User: The target is a Rap1a/Tai family immunity protein from Aeromonas. How does the starting minibinder sit on it?

Target: MLYELCSSEKGDEFYYMNASECRGYITGVADTLDGFSFCIPNQVTKGQNADIVTKYLSDHPEDRHRDGHAITAQALSLAFPCATKK

Starting binder: MSEEEAERLLAEFYFPPVVTLEEARELAEEFGRPFDLERLLRSFKEMAREFFEEFPEVPEEVREEYFKRLEEAFQ

Computed backbone of the complex, before any changes:
Amino acid sequence: MLYELCSSEKGDEFYYMNASECRGYITGVADTLDGFSFCIPNQVTKGQNADIVTKYLSDHPEDRHRDGHAITAQALSLAFPCATKK
Amino acid sequence: MSEEEAERLLAEFYFPPVVTLEEARELAEEFGRPFDLERLLRSFKEMAREFFEEFPEVPEEVREEYFKRLEEAFQ
Repeated sequence: MLYELCSSEKGDEFYYMNASECRGYITGVADTLDGFSFCIPNQVTKGQNADIVTKYLSDHPEDRHRDGHAITAQALSLAFPCATKK
Repeated sequence: MSEEEAERLLAEFYFPPVVTLEEARELAEEFGRPFDLERLLRSFKEMAREFFEEFPEVPEEVREEYFKRLEEAFQ
């Protein structure tokens, strides 16, 4: 589950593996869907995106079973909605 | 850092693509989005640079190997 990867803390067993998988997954989804499902400002870091998704999963235990790309897109779209007509 | 310590850290950085290139291509198709390998590689490189800045204890040998494997995955 994406939550388990992203909630690892420094000192946990397999921390570097989990942290790098978390950021890599979120980065891949964000790169693929940016500008379409959400619009990430240039100054936002990859680590910041991971924090946003992790907080969403922490706040929404009812969604932790969903596909990782769906959760990532949901979290980032709430944080960074695309401007439509303004 | 000893060579033995560097090898242990490298083993902890298990670097399969978490989103493989095929999976990224499929996601792009599902959402009607162009698939751009160069942009994706740049995004992963930026992610890795940020990661290593937050974890200065990761030795240069491990960082160099990570970037080498990342580049190879895109060839």

Reply: Every structure and outcome here is predicted, and none is measured. The binder's helix 1 meets target Y16, helix 2 lies against target V29, T32, L33 and H69, and helix 3 runs along target R23, T27, D31 and K46. Each candidate makes swaps in the incumbent, the best binder so far, and is compared with it.

User: What does E5Q/E12G/E23L do?

Reply: Only binder E12 has a steady contact, a backbone hydrogen bond with target M17. The candidate comes out ahead in the prediction and becomes the incumbent. G12 loses that bond, but Q5 bonds to the target's D12 backbone and touches E13 and Y16, while binder L23 covers target Y25 and H69. The added contacts probably outweigh the loss.

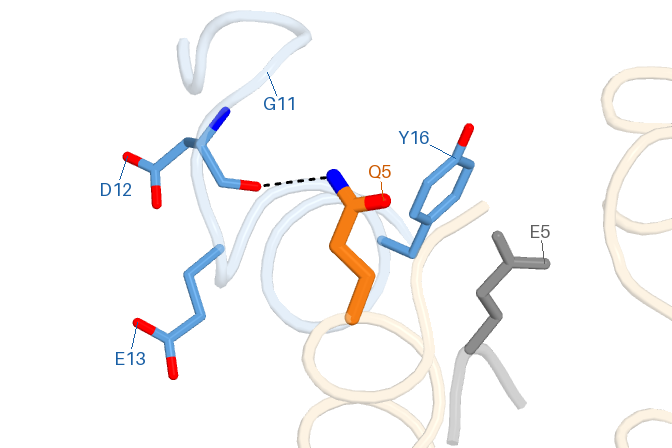
E5Q near target D12, E13 and Y16, with the old side chain gray, the new orange and the target blue. Throughout, dashed lines are the polar contacts of just the one model drawn; some don't hold up in repeat predictions, and the text doesn't count them.

User: And F44L/F55E?

Reply: F44 touches target G24 and G28; binder F55 touches target Y15 and Y16. This is a predicted gain, and both swaps stay. L44 meets target G24 and T27. Binder E55 keeps both tyrosine contacts, adding a salt bridge to target K10 and a hydrogen bond to Y15, so an acid plausibly suits this polar edge.

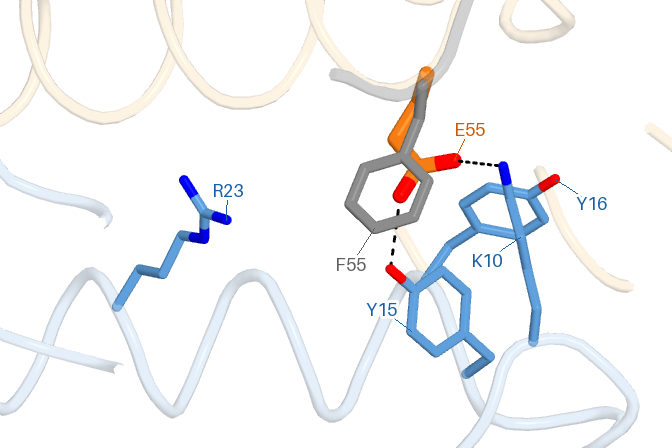
F55E beside target K10, Y15 and Y16.

User: What about L23A/L44I/E50D?

Reply: The leucines hold the contacts just described, while E50 lies against target T45 and K46 and hydrogen-bonds to the K46 and G47 backbone. Predicted affinity is lower. Binder I44 keeps its partners, but A23 loses contact and D50 only grazes the target, suggesting both are too short.

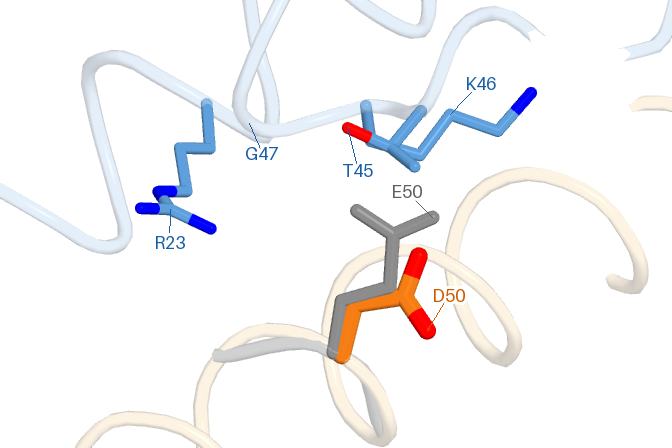
E50D near target T45, K46 and G47.

User: P16E/E50D/V58E?

Reply: P16 has no steady contact, E50 grips that backbone, and V58 touches target Y16. The predicted loss is large. D50 loses the hydrogen bonds, and binder E57 and E58 ease away from the tyrosine. The shorter acid and the added charges may both contribute.

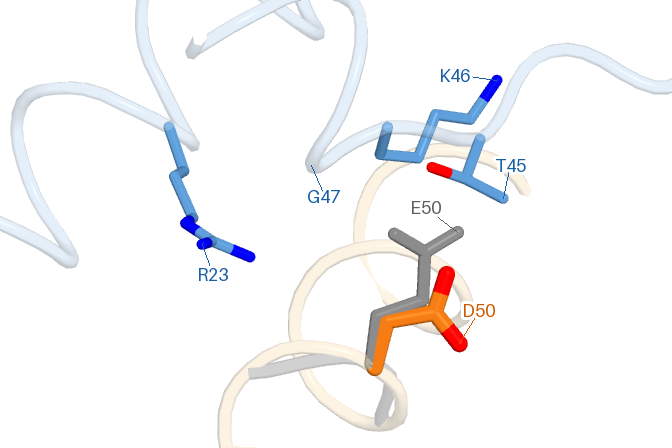
E50D beside target R23, T45 and K46.

User: How does Q5M/L9F/R39M fare?

Reply: Q5 and L9 touch target Y16, and binder R39 salt-bridges target D31. The candidate is expected to be a weaker binder. F9 additionally reaches target S20, but M39 gives up the bridge and a backbone hydrogen bond, a likely cost.

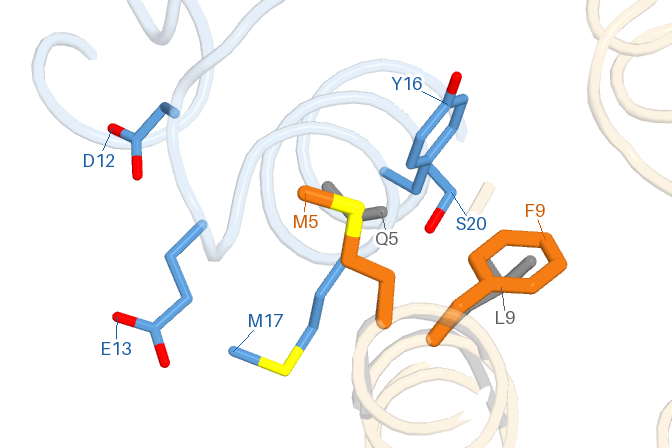
L9F and Q5M around target Y16 and S20.

User: And L44Y/E50D?

Reply: L44 rests on target G24 and T27, and binder E50 on target T45 and K46. This comes out far behind in the prediction. D50 keeps the backbone bonds here but loses its packing. Y44 also reaches target G28, and its bulk may crowd this flat, glycine-lined surface.

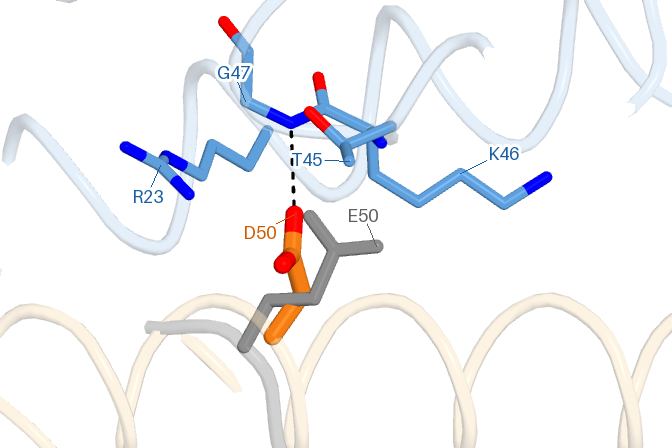
E50D with target K46 and G47.

User: What of F31L/E57Q/Y66F?

Reply: F31 touches target L33, E57 hydrogen-bonds to target Y16, and Y66 grazes target S20. The result is a predicted loss. L31 adds target F36, Q57 keeps the bond, and F66 has no steady contact. These contacts don't clearly explain the result.

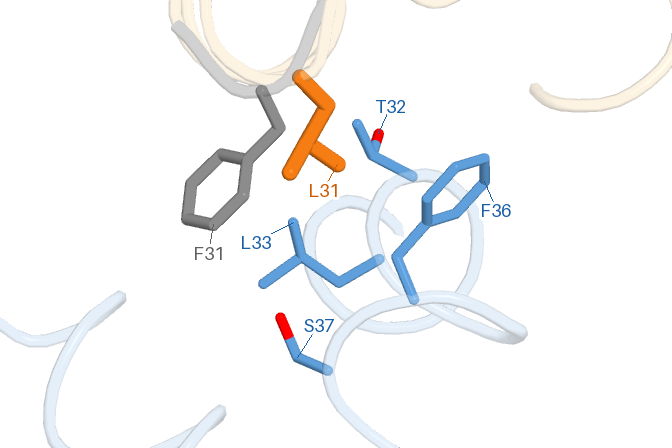
F31L near target L33 and F36.

User: R8Q/E57D?

Reply: R8 salt-bridges target E13 and touches F14 and M17; binder E57 bonds to target Y16. Predicted affinity is lower. Q8 loses target E13, and D57 has no steady contact, probably for lack of reach.

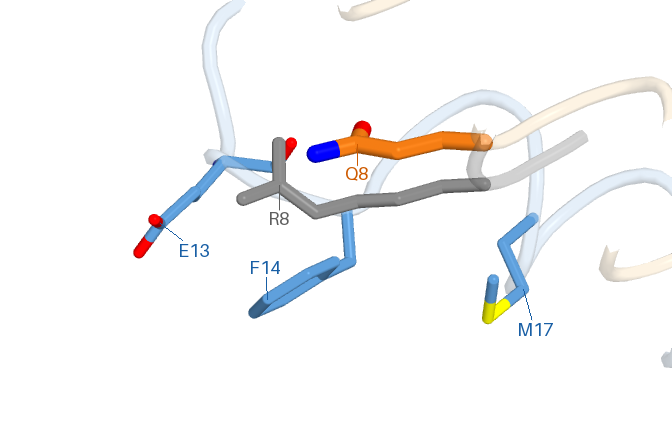
R8Q beside target E13, F14 and M17.

User: What happens with A24L/E46K?

Reply: A24 skims target G28 and T32, and binder E46 touches target K46. Predicted affinity is about the same, so the incumbent stays. L24 meets target G28 and V29 while binder L27 loses the latter, perhaps an even trade. The new lysine still touches target K46.

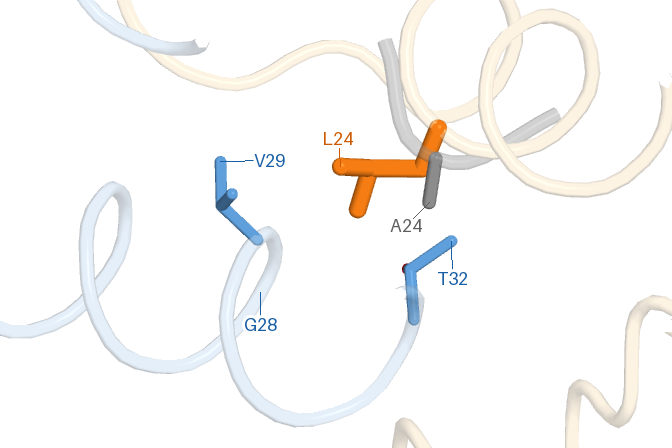
A24L near target G28, V29 and T32.

User: And L9R/F31L/F51Y?

Reply: L9 touches target Y16, F31 target L33, and F51 target Y16, A19, S20 and R23. The candidate comes out behind in the prediction. R9 bonds to the target's K10 and D12 backbone, but neighboring helix 1 contacts slip. L31 adds target F36, while Y51 loses target S20, possibly because its hydroxyl fits poorly.

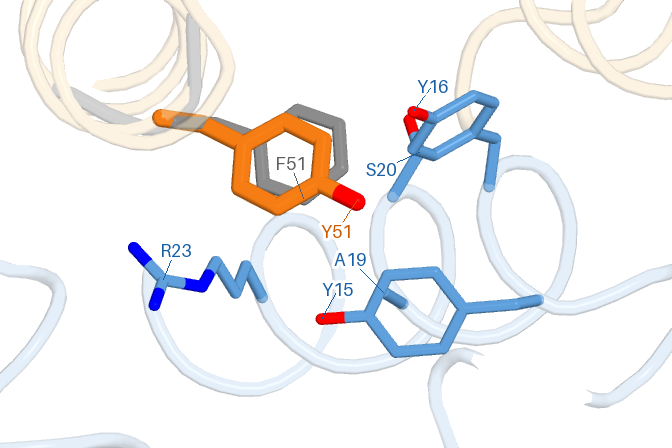
F51Y among target Y16, A19, S20 and R23.

User: A24V/L27A/E55N?

Reply: A24 skims the target, L27 touches target V29, L33 and H69, and binder E55 bridges to target K10. The prediction is roughly level, and the incumbent stays. V24 and A27 make only light contact, while N55 hydrogen-bonds to target K10. New hydrogen bonds from binder Q5 and E54 may compensate.

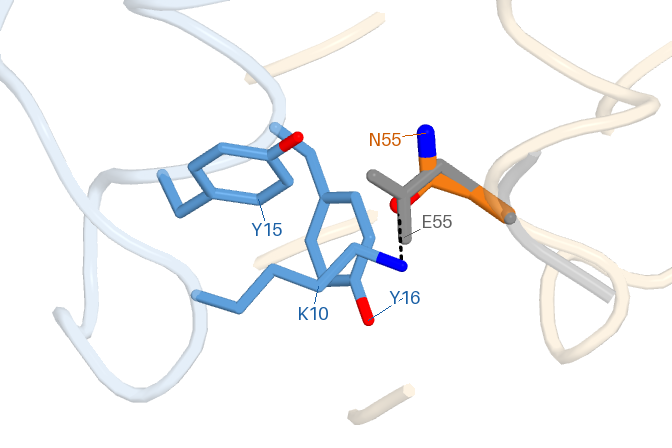
E55N beside target K10, Y15 and Y16.

User: What about F51V/Y66F?

Reply: F51 spans target Y16, A19, S20 and R23, and binder Y66 grazes target S20. This is expected to be a weaker binder. V51 retains only target R23, suggesting valine cannot fill the space the ring occupies.

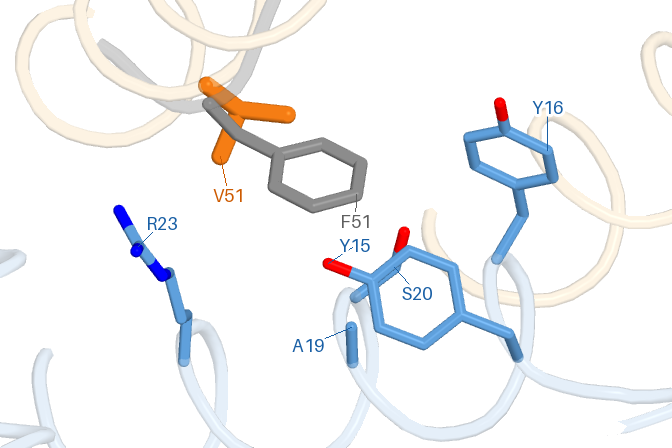
F51V among target Y16, A19, S20 and R23.

User: How does E4R/V19K/F31H fare?

Reply: Only F31 has a steady partner, target L33. Predicted affinity is higher, making this the incumbent. R4 salt-bridges target E13, K19 grazes target E21, and H31 touches target L33 and F36. Positive charge near the target's acids may help, though no swap is isolated.

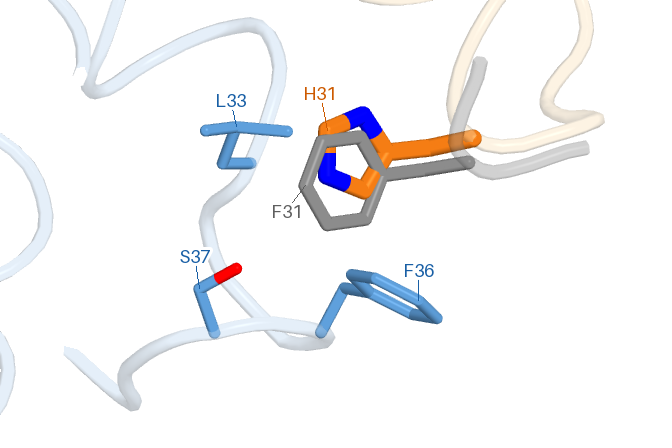
F31H near target L33 and F36.

User: And Q5R/A24L/A28M?

Reply: Q5 touches target E13 and Y16, and both alanines skim target T32. A large predicted loss follows. L24 and M28 gain packing, but R5 disengages, R4 loses its bridge, and binder M1 leaves target Y16. Loosening around helix 1 is a plausible cause.

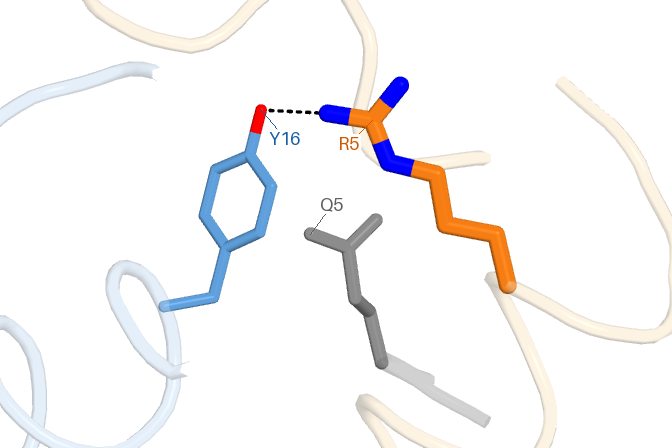
Q5R with target Y16.

User: L9F/L23R?

Reply: L9 touches target Y16; binder L23 covers target Y25 and H69. This comes out behind in the prediction. F9 again adds target S20. The new arginine hydrogen-bonds to target H69 but leaves Y25, which seems to prefer a nonpolar partner.

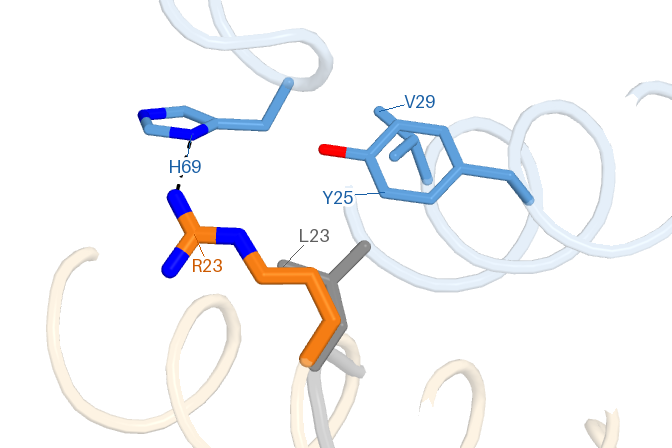
L23R near target Y25, V29 and H69.

User: What of L27S/E50Q/E54Y?

Reply: L27 touches target V29 and H69, E50 holds the target's K46 and G47 backbone, and E54 salt-bridges target R23. Predicted affinity is much lower. The binder cannot be placed reliably, so its new contacts are unknown. Removing two interface acids and a nonpolar contact together may be too much.

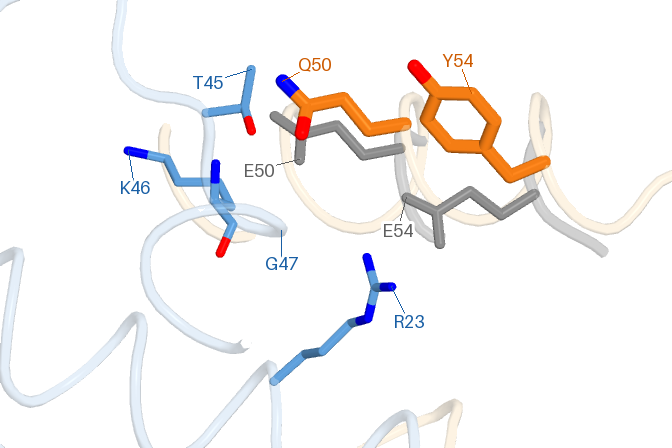
E50Q and E54Y, overlaid on the incumbent's pose, near target R23 and K46.

User: And R4M/A28I?

Reply: R4 bridges to target E13, and A28 skims target T32. This is a predicted loss. M4 cannot form the bridge, I28 has no steady contact, and binder L23 and L27 lose target Y25, V29 and H69 contacts. Either disturbance could be responsible.

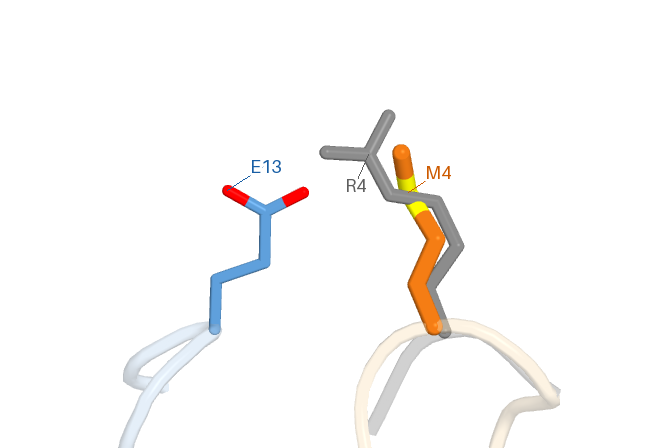
R4M beside target E13.

User: What about R8L/T20V/L41Y?

Reply: R8 bridges to target E13 and touches F14 and M17; binder T20 makes only light contact, and L41 none that is steady. The candidate is expected to be a stronger binder and becomes the incumbent. L8 keeps the same partners without the bridge, V20 settles against target G24, and Y41 stays off the interface. Better nonpolar packing may explain it.

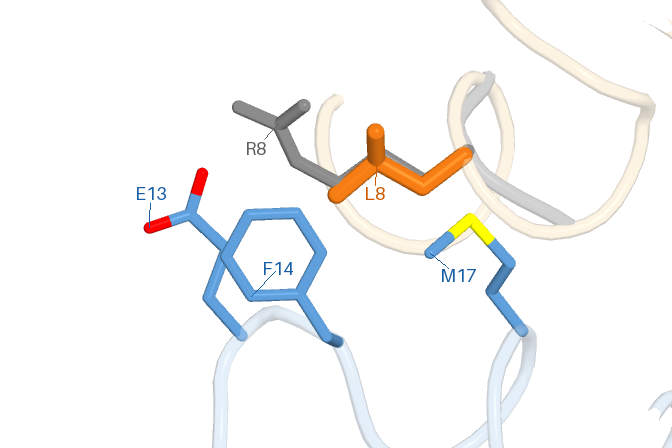
R8L beside target E13, F14 and M17.

User: Y14F/E50D/E54I?

Reply: Y14 grazes target E21, E50 holds the target's K46 and G47 backbone, and E54 bridges to target R23. Predicted affinity is lower. None of the replacements makes firm contact, and the missing hydrogen bonds and bridge probably matter.

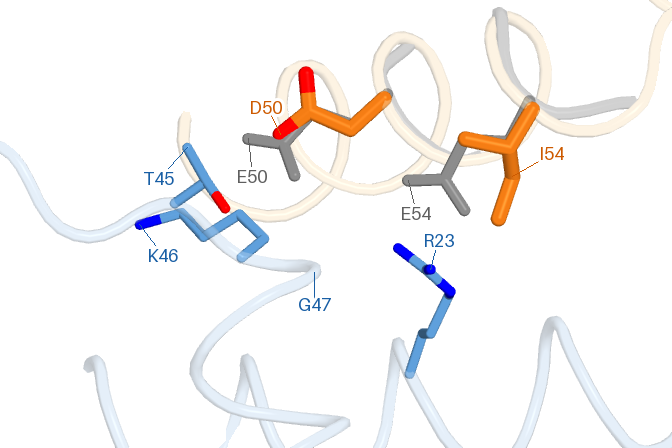
E50D and E54I near target R23, K46 and G47.

User: Which design is best overall?

Reply: The incumbent carrying E4R/E5Q/R8L/E12G/V19K/T20V/E23L/F31H/L41Y/F44L/F55E. It comes out far ahead of the start in the prediction, with a confidently modelled interface.

Final binder: MSERQAELLLAGFYFPPVKVLELARELAEEHGRPFDLERLYRSLKEMAREFFEEEPEVPEEVREEYFKRLEEAFQ

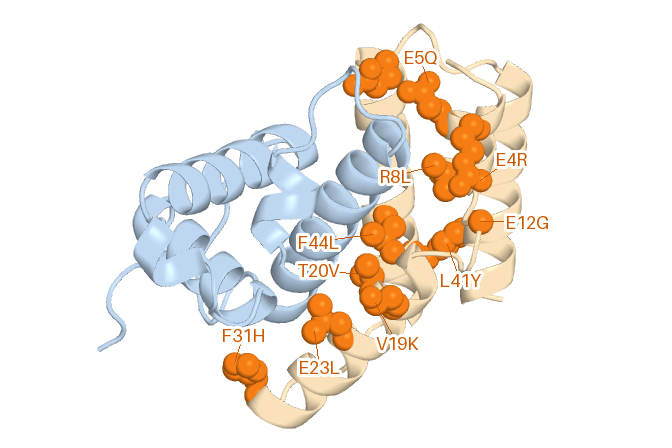
The final complex, with the target pale blue, the binder pale orange and changed side chains as orange spheres.

User: What does this target want from a binder?

Reply: The swaps come in groups, so individual preferences are inferred. On helix 3, the predictions favor E50 reaching the target's K46 and G47 backbone, F51 lying between target Y16 and R23, and salt bridges from R39 to target D31 and from E54 to target R23.

They also favor moderately sized nonpolar side chains: L8 by target F14 and M17, V20 and L44 over target G24, and L23 against target Y25 and H69. At the polar edge, they favor R4 and Q5 near target E13, and E57 near target K10 and Y16, with binder position 55 apparently accepting glutamate or asparagine.

They disfavor candidates that shorten binder E50, E57, F51 or L23, remove the charge of R4, R39 or E54, or put arginine at 5 or 23 or tyrosine at 44.